A nanobody against Mytilus RidA, trial by trial

The starting design is a 116-residue nanobody that sits against surface loops of its target, RidA from Mytilus. Every structure and outcome here reflects a prediction model's reading of the interface, with nothing measured at the bench. Residues are numbered sequentially along each chain, not by an antibody scheme.

Target sequence: MRSVLAVLILACTVQANNHYQSRKSKTPWWRHKPPCIPVTKRIIETDKAPIFNLPFSQAVLAGNTLYLSGQLGIDPVTLKLVPGGIIPETEQIFKNVGAVLEAAGGSMKDVVKVTAFLTDLTEYSSFNAVYMKFFPKKFPARSSCQVVAISQGAQLEIDVIAVIDKC

Starting nanobody: EVQLVESGGGLVQAGGSLGLSCSASGLDVSIYINGWYRQAPGKQREFVARIYESGRTFYADTVKGRFTISRDNAKNTVYLQMNSLKPEDTAVYYCSSLLGMGEEYWGQGTLVTVSS

Predicted complex (target, then binder):
């Protein structure tokens, strides 16, 4: 195999190599830096999630990575915090997150990171019970911590990162 | 002192048109989210329309294509033009002004009656 195939391979590689040498760097192909591919950034906005006149977007899509602004349990129609504490707030938060994901062409399955800010960690198990309805398996990465206060007296704020896989 | 005063309510025939005004004092409508809500007898107050500082508008599905919210910053006034009125549009109409996630101000309301 090596003696006859090596002669044919050498003849082909010499001819192919001569065609490409004027275009190719001296760097081996496996060390060649890929060409710069611009990353598009797109502002995501939907009226199915709360819109305020504040200096932030609901989300920014950079390439395939979606960065959502922190979400509160605010009704997108009334612009008010839903009553009833952590349980209804969690439900409304993930409705709002779901709407923003849909506007970007994704869904809850595309979420890779969740950051949860709670004003009271004694509510943690109530929060988790609702959370598992939206993430029943293959959980995203998560950080949680207690904070002093959240806008509108909310008990919960959720920050989300998603990766939108178009395949 | 902040005051929002609605005017232009009244009786109108079905299919008719009516224009509401909300005159503001003590705030600048150009930097607020300005909205209209309505409350029919025995019902909860419901959202009708809002206009953002950017001029972007948002409407309840029940009024899309029939109602238009607008704003005149020089007169410090917000408007609701209501066309193709239906009996189910009968309600007390309230204007509101909201700054970010901060305080919200309400008018006293103006009655709109749409007769069949």
């Amino acid at each position: 195999m090596r003696s006859v195939l090596a002669v044919l391979i050498l003849a082909c590689t010499v001819q192919a190599n001569n065609h490409y040498q004027s275009r190719k760097s001296k760097t081996p192909w496996w060390r060649h830096k890929p060409p710069c591919i611009p990353v598009t950034k797109r502002i995501i906005e939907t009226d199915k999630a709360p819109i305020f006149n504040l200096p932030f977007s609901q989300a920014v899509l950079a390439g395939n990575t979606l960065y959502l602004s922190g979400q509160l349990g605010i009704d997108p129609v009334t612009l008010k915090l839903v009553p009833g504490g952590i349980i209804p707030e969690t439900e409304q938060i993930f409705k709002n997150v779901g709407a923003v994901l849909e506007a970007a062409g994704g869904s809850m399955k595309d979420v890779v990171k969740v950051t949860a800010f709670l004003t009271d960690l004694t509510e943690y198990s109530s929060f988790n019970a609702v959370y598992m309805k939206f993430f029943p398996k293959k959980f995203p990465a998560r950080s949680s911590c207690q904070v002093v206060a959240i806008s509108q007296g909310a008990q919960l704020e959720i920050d989300v990162i998603a990766v939108i896989d178009k395949c | 002192e902040v005051q929002l005063v609605e005017s232009g309510g009244g009786l109108v025939q079905a299919g008719g048109s009516l224009g509401l005004s909300c005159s503001a004092s003590g705030l600048d409508v150009s930097i607020y989210i300005n909205g209209w809500y309505r409350q029919a007898p025995g019902k909860q107050r419901e959202f009708v329309a809002r206009i953002y500082e950017s001029g972007r508008t948002f409407y309840a599905d029940t009024v899309k294509g029939r109602f238009t919210i607008s704003r005149d910053n020089a007169k410090n006034t917000v408007y609701l033009q209501m066309n193709s009125l239906k009996p189910e549009d009968t309600a007390v109409y309230y204007c509101s002004s909201l700054l970010g996630m901060g305080e919200e101000y309400w008018g006293q309301g103006t009655l709109v009656t749409v007769s069949s």

In CDR1, the binder's Ile31 makes a backbone hydrogen bond to target Asn53, and Ile33 rests against target Phe52 and Asn53. Framework Phe47 touches target Val77. In CDR2, Arg50 and Tyr52 hydrogen-bond to the target backbone, Glu53 meets target Asn53, Arg56 forms a salt bridge with target Glu45, and Phe58 lies against target Asp47. In CDR3, Leu98 touches target Leu79, the Gly100 backbone bonds to target Asn53, Met101 covers target Phe52 and Leu54, and Glu104 pairs with target Lys80.

Each trial makes replacements in the template, the best design so far, and is judged against it.

Would Gly100Arg with Met101Tyr be a gain or a loss for binding? A large predicted loss. These CDR3 positions supply a backbone bond to target Asn53 and nonpolar contact with target Phe52 and Leu54, and the variant cannot be placed reliably. Glycine fits tight spaces and turns that arginine may not, but this trial cannot separate the two replacements.

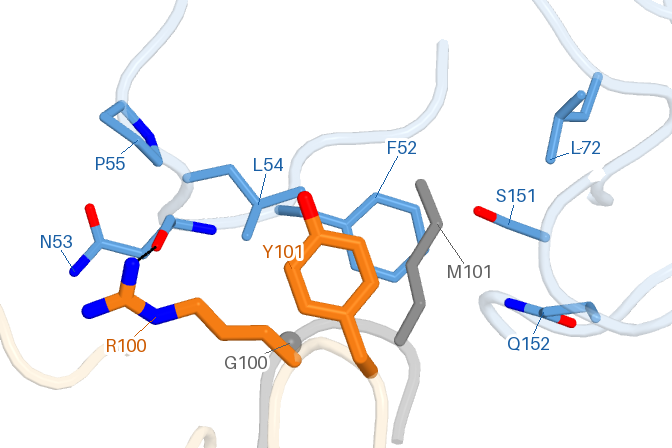
Gly100Arg and Met101Tyr near target Phe52, Asn53 and Leu54, with old side chains gray, new ones orange and target residues blue. Only one of the repeated predictions is pictured each time, with dashes for its possible hydrogen bonds; the text goes by what most predictions agree on, which may be fewer bonds.

How do Ile31Thr and Ile33Gln together affect affinity? Predicted affinity falls sharply, and the binding position becomes uncertain. Threonine could in principle keep the backbone bond from position 31 to target Asn53. Glutamine, however, puts a polar group where Ile33 meets the ring of target Phe52, which makes it a plausible but unproven culprit.

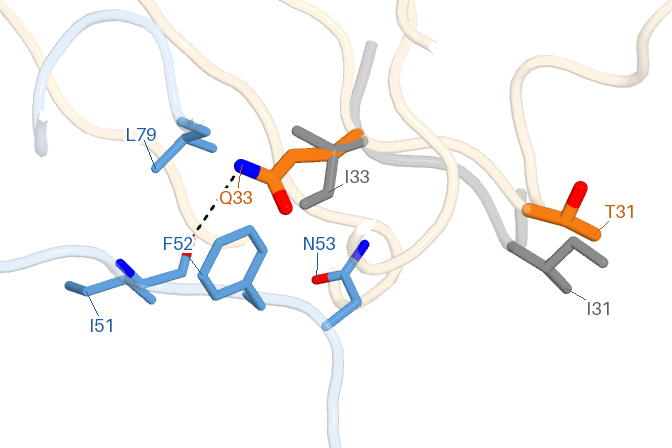
Ile31Thr and Ile33Gln beside target Ile51, Phe52, Asn53 and Leu79.

Does Tyr32Trp make a better, worse or equivalent binder? A roughly equivalent one, by prediction. Either ring at this CDR1 position only grazes target Asn53, so the extra bulk seems to have little to work with. A backbone bond appears between binder Met101 and target Gln152 without shifting the outcome, and the template stays.

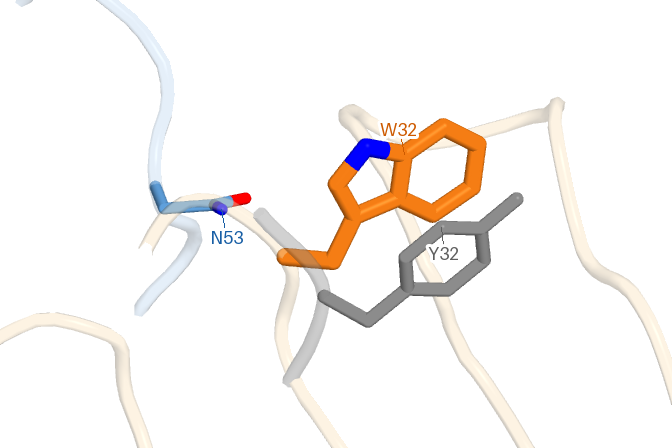
Tyr32Trp next to target Asn53.

Does Tyr52Arg enhance binding? No, it is predicted to reduce binding greatly. The binder's Tyr52 lies against target Ile51 and Phe52 and hydrogen-bonds to the Ile51 backbone, whereas the arginine variant finds no dependable placement. A flexible, charged side chain is probably a poor substitute for a ring on this nonpolar patch.

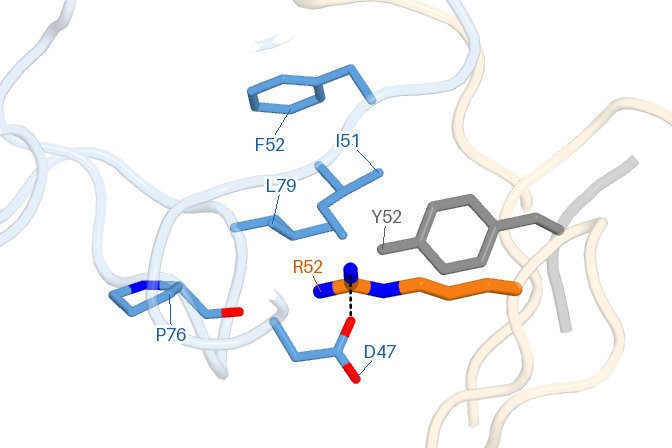
Tyr52Arg with target Asp47, Ile51 and Phe52.

Is Ile31Thr with Tyr52Trp a gain or a loss? A heavy loss is predicted, with no trustworthy arrangement of the complex. Tryptophan keeps position 52 aromatic but may be too large for the space beside target Ile51 and Phe52. Ile31Thr, at the backbone link to target Asn53, has now appeared in two losing pairs and could also be responsible.

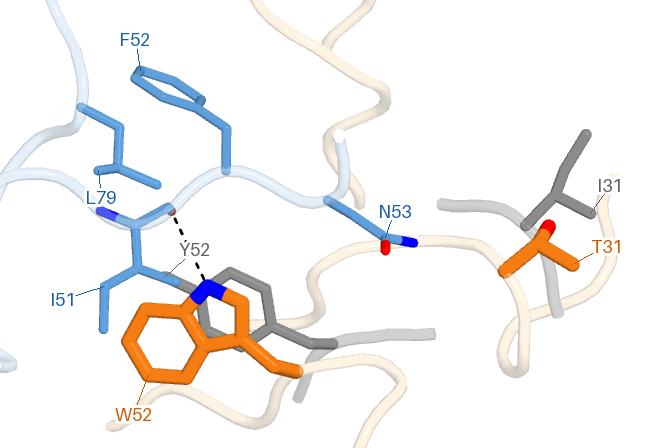
Ile31Thr and Tyr52Trp near target Ile51, Phe52 and Asn53.

What do Arg50Met and Phe58Ile do to affinity? Computed affinity drops steeply, and the variant has no clear docking position. The binder's Arg50 bonds to the backbone of target Val77 and leans on target Leu79. Methionine is long and nonpolar but cannot donate that bond. Isoleucine also removes the flat ring beside target Asp47, so either change may matter.

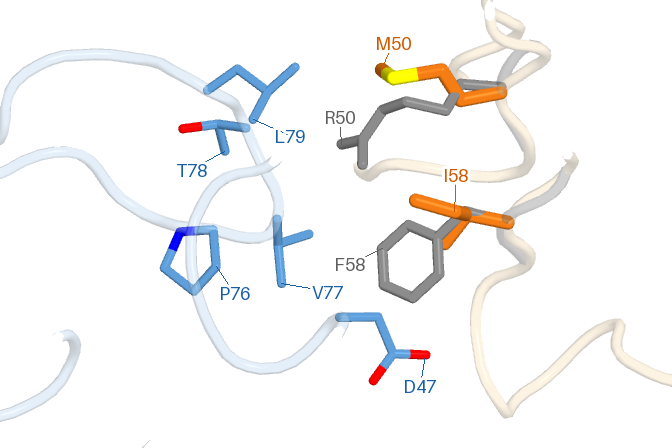
Arg50Met and Phe58Ile, overlaid on the template's pose, near target Asp47, Val77 and Leu79.

With Arg56Lys and Leu98Lys, is the binder better, worse or equivalent? Worse, as modelled, and its placement is uncertain. Lysine at 56 retains the charge that pairs with target Glu45, though it lacks arginine's broad bonding group. Lysine at 98 brings a charge to the nonpolar contact with target Leu79. Both are possible costs.

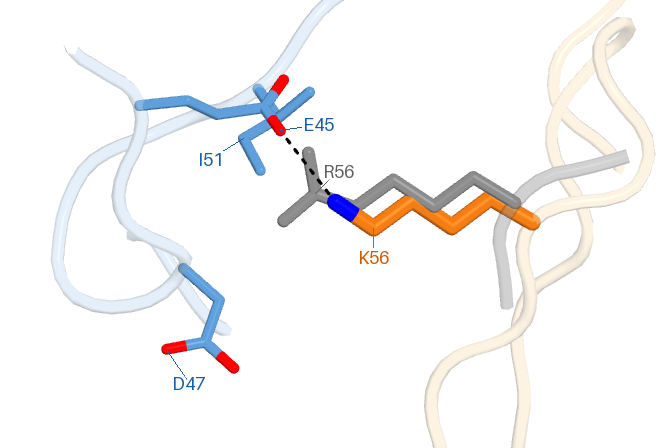
Arg56Lys with target Glu45, Asp47 and Ile51.

Do Tyr32Trp and Arg50Gln improve binding? No, predicted binding is much weaker, and the complex is poorly defined. Because Tyr32Trp was neutral alone, suspicion falls on Arg50Gln. Glutamine can donate hydrogen bonds, but it is shorter and uncharged, and may fail to reach the backbone of target Val77 while lying along target Leu79.

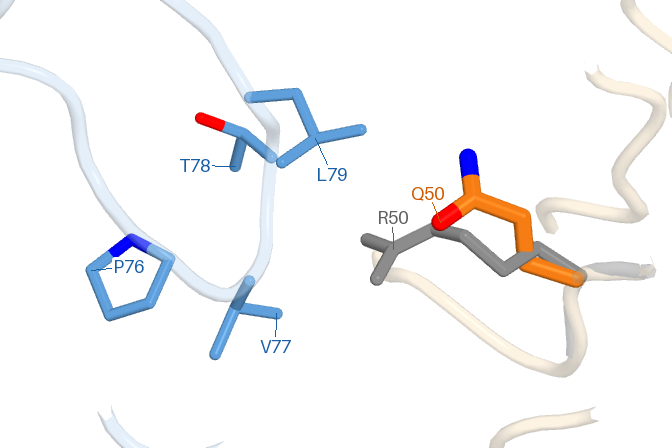
Arg50Gln, overlaid on the template's pose, beside target Pro76, Val77, Thr78 and Leu79.

Would Phe58Tyr be a gain or a loss? Neither, according to the prediction. Tyrosine rests against target Asp47 just as phenylalanine does, suggesting that the ring provides the contact and the hydroxyl adds little. The binder's Arg50 picks up a bond to the backbone of target Pro76, but the template is unchanged.

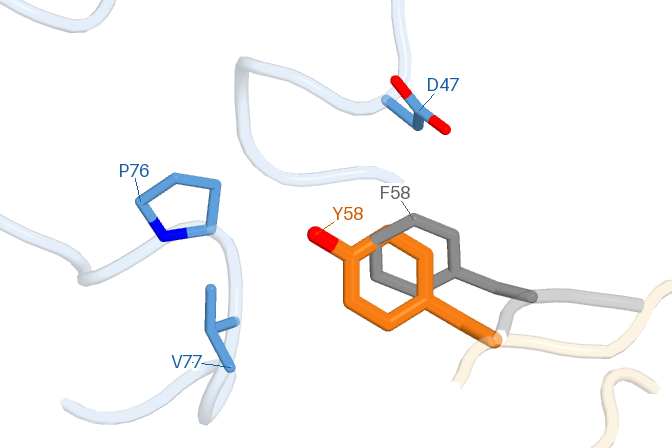
Phe58Tyr near target Asp47, Pro76 and Val77.

What is the effect of Ile33Pro on affinity? Predicted affinity decreases greatly, and no reliable complex emerges. Proline is nonpolar, but it lacks isoleucine's reach toward target Phe52 and Asn53, and it constrains the backbone and removes its amide hydrogen. Lost contact or a distorted CDR1 could explain the result.

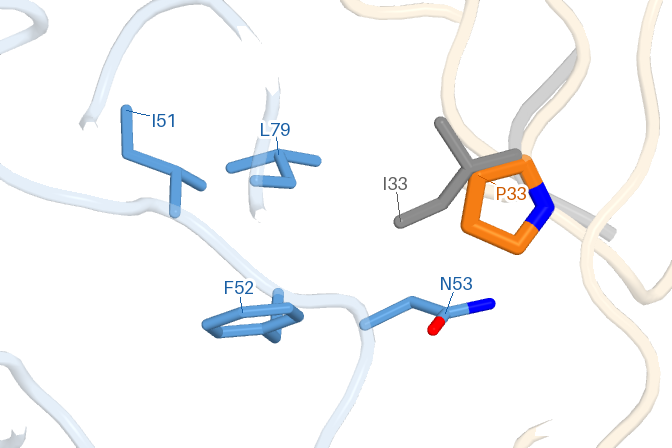
Ile33Pro, overlaid on the template's pose, near target Phe52, Asn53 and Leu79.

Is the Thr57Leu variant better, worse or equivalent? It is predicted to be a better binder, and it becomes the template. Neither side chain at this CDR2 position makes lasting contact with the target, so direct contacts do not explain the gain. The neighbouring Arg56 now touches target Ile51, which hints at an indirect effect on the loop.

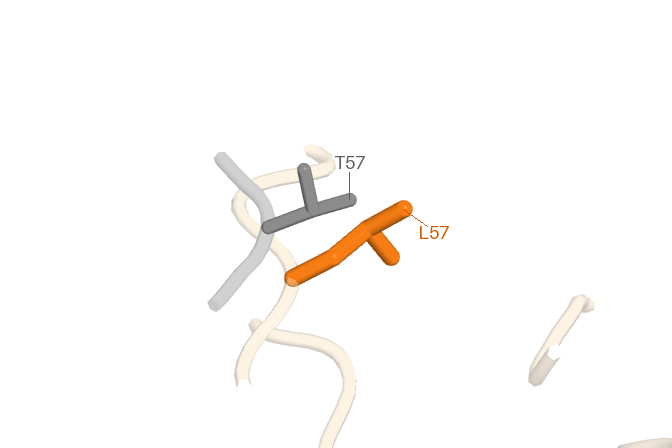
Thr57Leu, with no target residue close enough to be drawn.

Does Arg56Tyr with Met101Trp enhance binding? No, modelled binding is reduced. In the template, binder Met101 touches target Phe52, Leu54, Leu72 and Ser151, and tryptophan extends this to target Phe56 and Gln152. Meanwhile the binder's Tyr56 touches and hydrogen-bonds to target Asp47, but gives up arginine's salt bridge to target Glu45 and its contact with target Ile51. The lost charge pairing may outweigh the wider coverage, though tryptophan could carry its own cost.

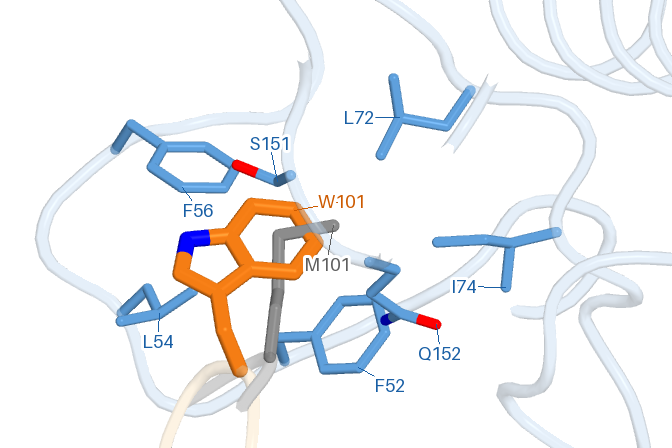
Met101Trp among target Phe52, Leu54, Phe56, Leu72, Ser151 and Gln152.

Are Arg50Thr and Glu104Asp a gain or a loss together? A large computed loss, leaving the binder without a convincing placement. Threonine is probably too short for the bonds that Arg50 makes in this template to the backbone of target Pro76 and Val77. Aspartate keeps the charge facing target Lys80, with less reach. The pair is unresolved, but every variant lacking Arg50 has fared badly.

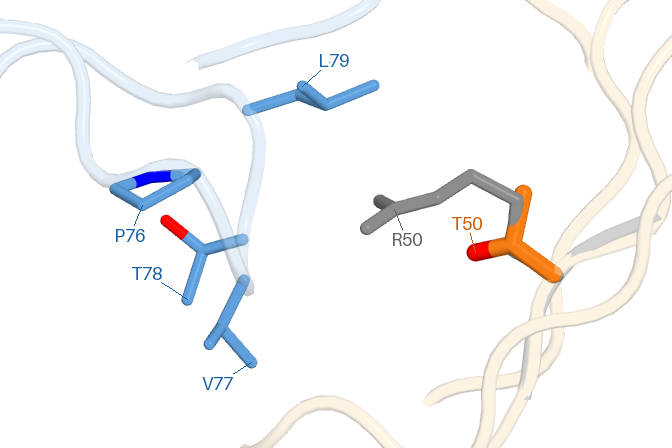
Arg50Thr, overlaid on the template's pose, near target Pro76, Val77 and Leu79.

How does affinity respond to Glu53His with Leu99Trp? Predicted affinity increases, and both replacements enter the template. The binder's Glu53 in CDR2 and Leu99 in CDR3 only brush target Asn53 in the previous template, whereas both new rings settle against it. Flat rings can lie well against an amide, though neither earns the credit alone. Binder Arg56 also gains close contact with target Glu45, while Tyr52 loses its bond to the target Ile51 backbone, which suggests that this bond is dispensable.

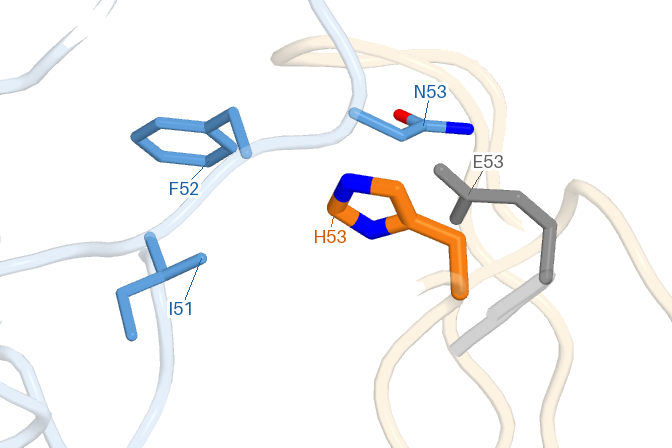
Glu53His beside target Ile51, Phe52 and Asn53.

Do Arg56Thr and Gly100Leu give a better, worse or equivalent binder? A far worse one is expected, and its position cannot be established. The binder's Arg56 now forms salt bridges with target Glu45 and Asp47, which short, neutral threonine cannot do. Leucine adds bulk where Gly100 brings its backbone up to target Asn53. Either could be damaging.

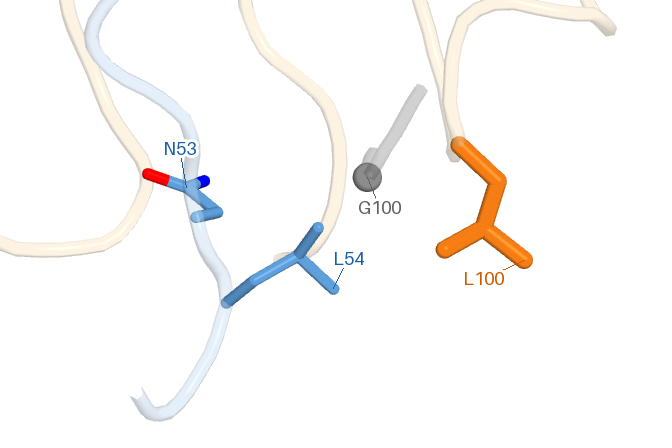
Gly100Leu next to target Asn53 and Leu54.

Does combining Met101Tyr and Glu104Tyr enhance binding? Yes, binding is predicted to strengthen, and the template takes both. Tyr101 keeps methionine's contacts with target Phe52, Leu54 and Gln152 and adds target Leu72, Ile74 and Ser151, though the backbone bond to Gln152 goes. The ring seems to suit this largely nonpolar hollow. Tyr104 trades the salt bridge with target Lys80 for close contact with that side chain and a bond to the target Thr78 backbone. Binder Ile33 also reaches target Leu79. The credit cannot be divided, but seeing Tyr101 accommodated here points to Gly100Arg as the likelier problem in the first trial.

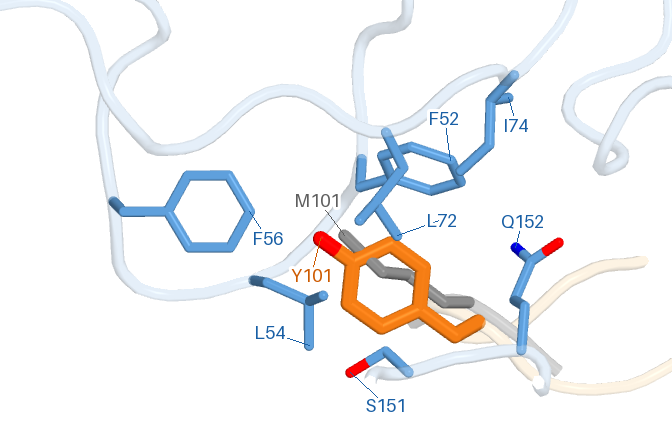
Met101Tyr among target Phe52, Leu54, Leu72, Ile74, Ser151 and Gln152.

Would Ser54Arg with Gly102Lys be a gain or a loss? A predicted loss. Neither original residue holds on to the target. The binder's new Arg54 forms a salt bridge with target Glu45 and Arg56 gains contact with target Asp47, while Lys102 finds no partner and Ile33 loses target Leu79. The contacts do not clearly explain the decline, although replacing a glycine may disturb CDR3. An added salt bridge evidently does not guarantee improvement.

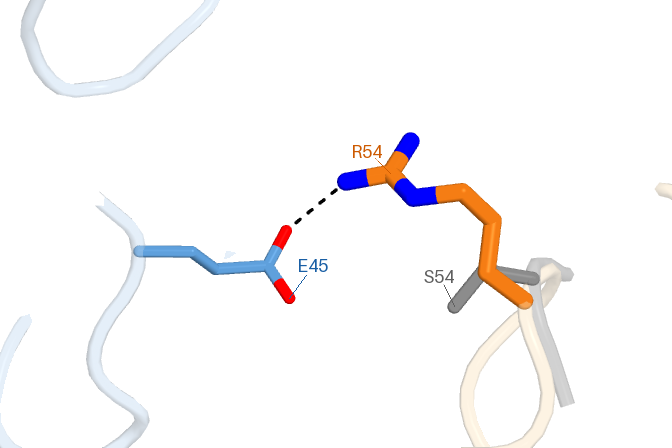
Ser54Arg with target Glu45.

What effect do Phe58Leu and Gly100Arg have on affinity? Modelled affinity decreases sharply, with no dependable binding position. Leucine removes the ring against target Asp47, and arginine may crowd the backbone contact with target Asn53. Both changes echo earlier losing pairs, so neither can be singled out, and the template stands.

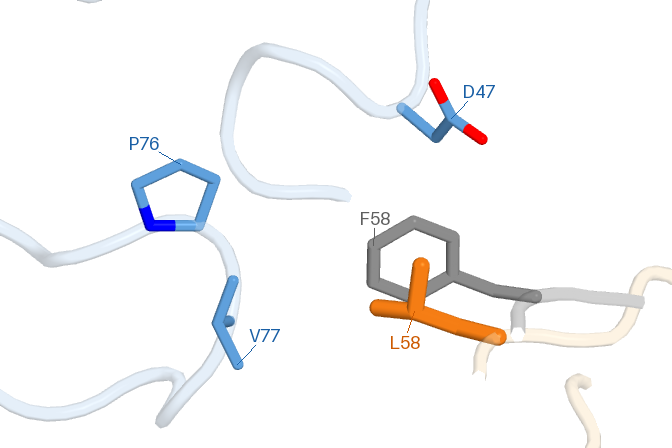
Phe58Leu near target Asp47, Pro76 and Val77.

The best design overall carries Glu53His, Thr57Leu, Leu99Trp, Met101Tyr and Glu104Tyr. It is predicted to bind far better than the starting design, and its interface is modelled with confidence.

Final nanobody: EVQLVESGGGLVQAGGSLGLSCSASGLDVSIYINGWYRQAPGKQREFVARIYHSGRLFYADTVKGRFTISRDNAKNTVYLQMNSLKPEDTAVYYCSSLWGYGEYYWGQGTLVTVSS

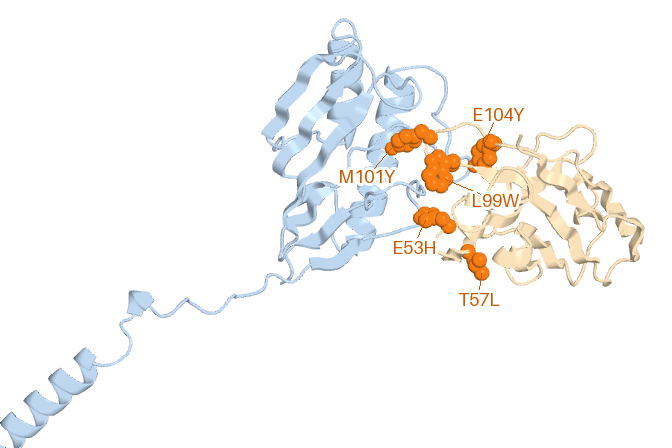
The final complex, with the target pale blue, the binder pale orange and side chains that differ from the start as orange spheres.

Around target Ile51, Phe52 and Asn53, the predictions favor a close fit from the binder's Ile33 and Tyr52, with backbone bonds from Ile31 and Gly100 and rings at 53 and 99. They favor tyrosine at binder position 101, in the hollow lined by target Phe52, Leu54, Leu72 and Ile74, paired with tyrosine at 104 beside target Thr78 and Lys80. Leucine at 57 helps without touching the target.

They also favor keeping two binder arginines: Arg50 for the backbone of target Val77, and Arg56 for acidic target Glu45 and Asp47. Binder Phe47 and Leu98 supply nonpolar contact with target Val77 and Leu79, and either phenylalanine or tyrosine serves at 58.

The clearest things to avoid in the binder are proline at 33 and arginine at 52, each strongly disfavored alone. Replacing Arg50, Arg56 or Gly100, or removing the ring at 58, is also consistently disfavored, though that evidence comes only from paired replacements.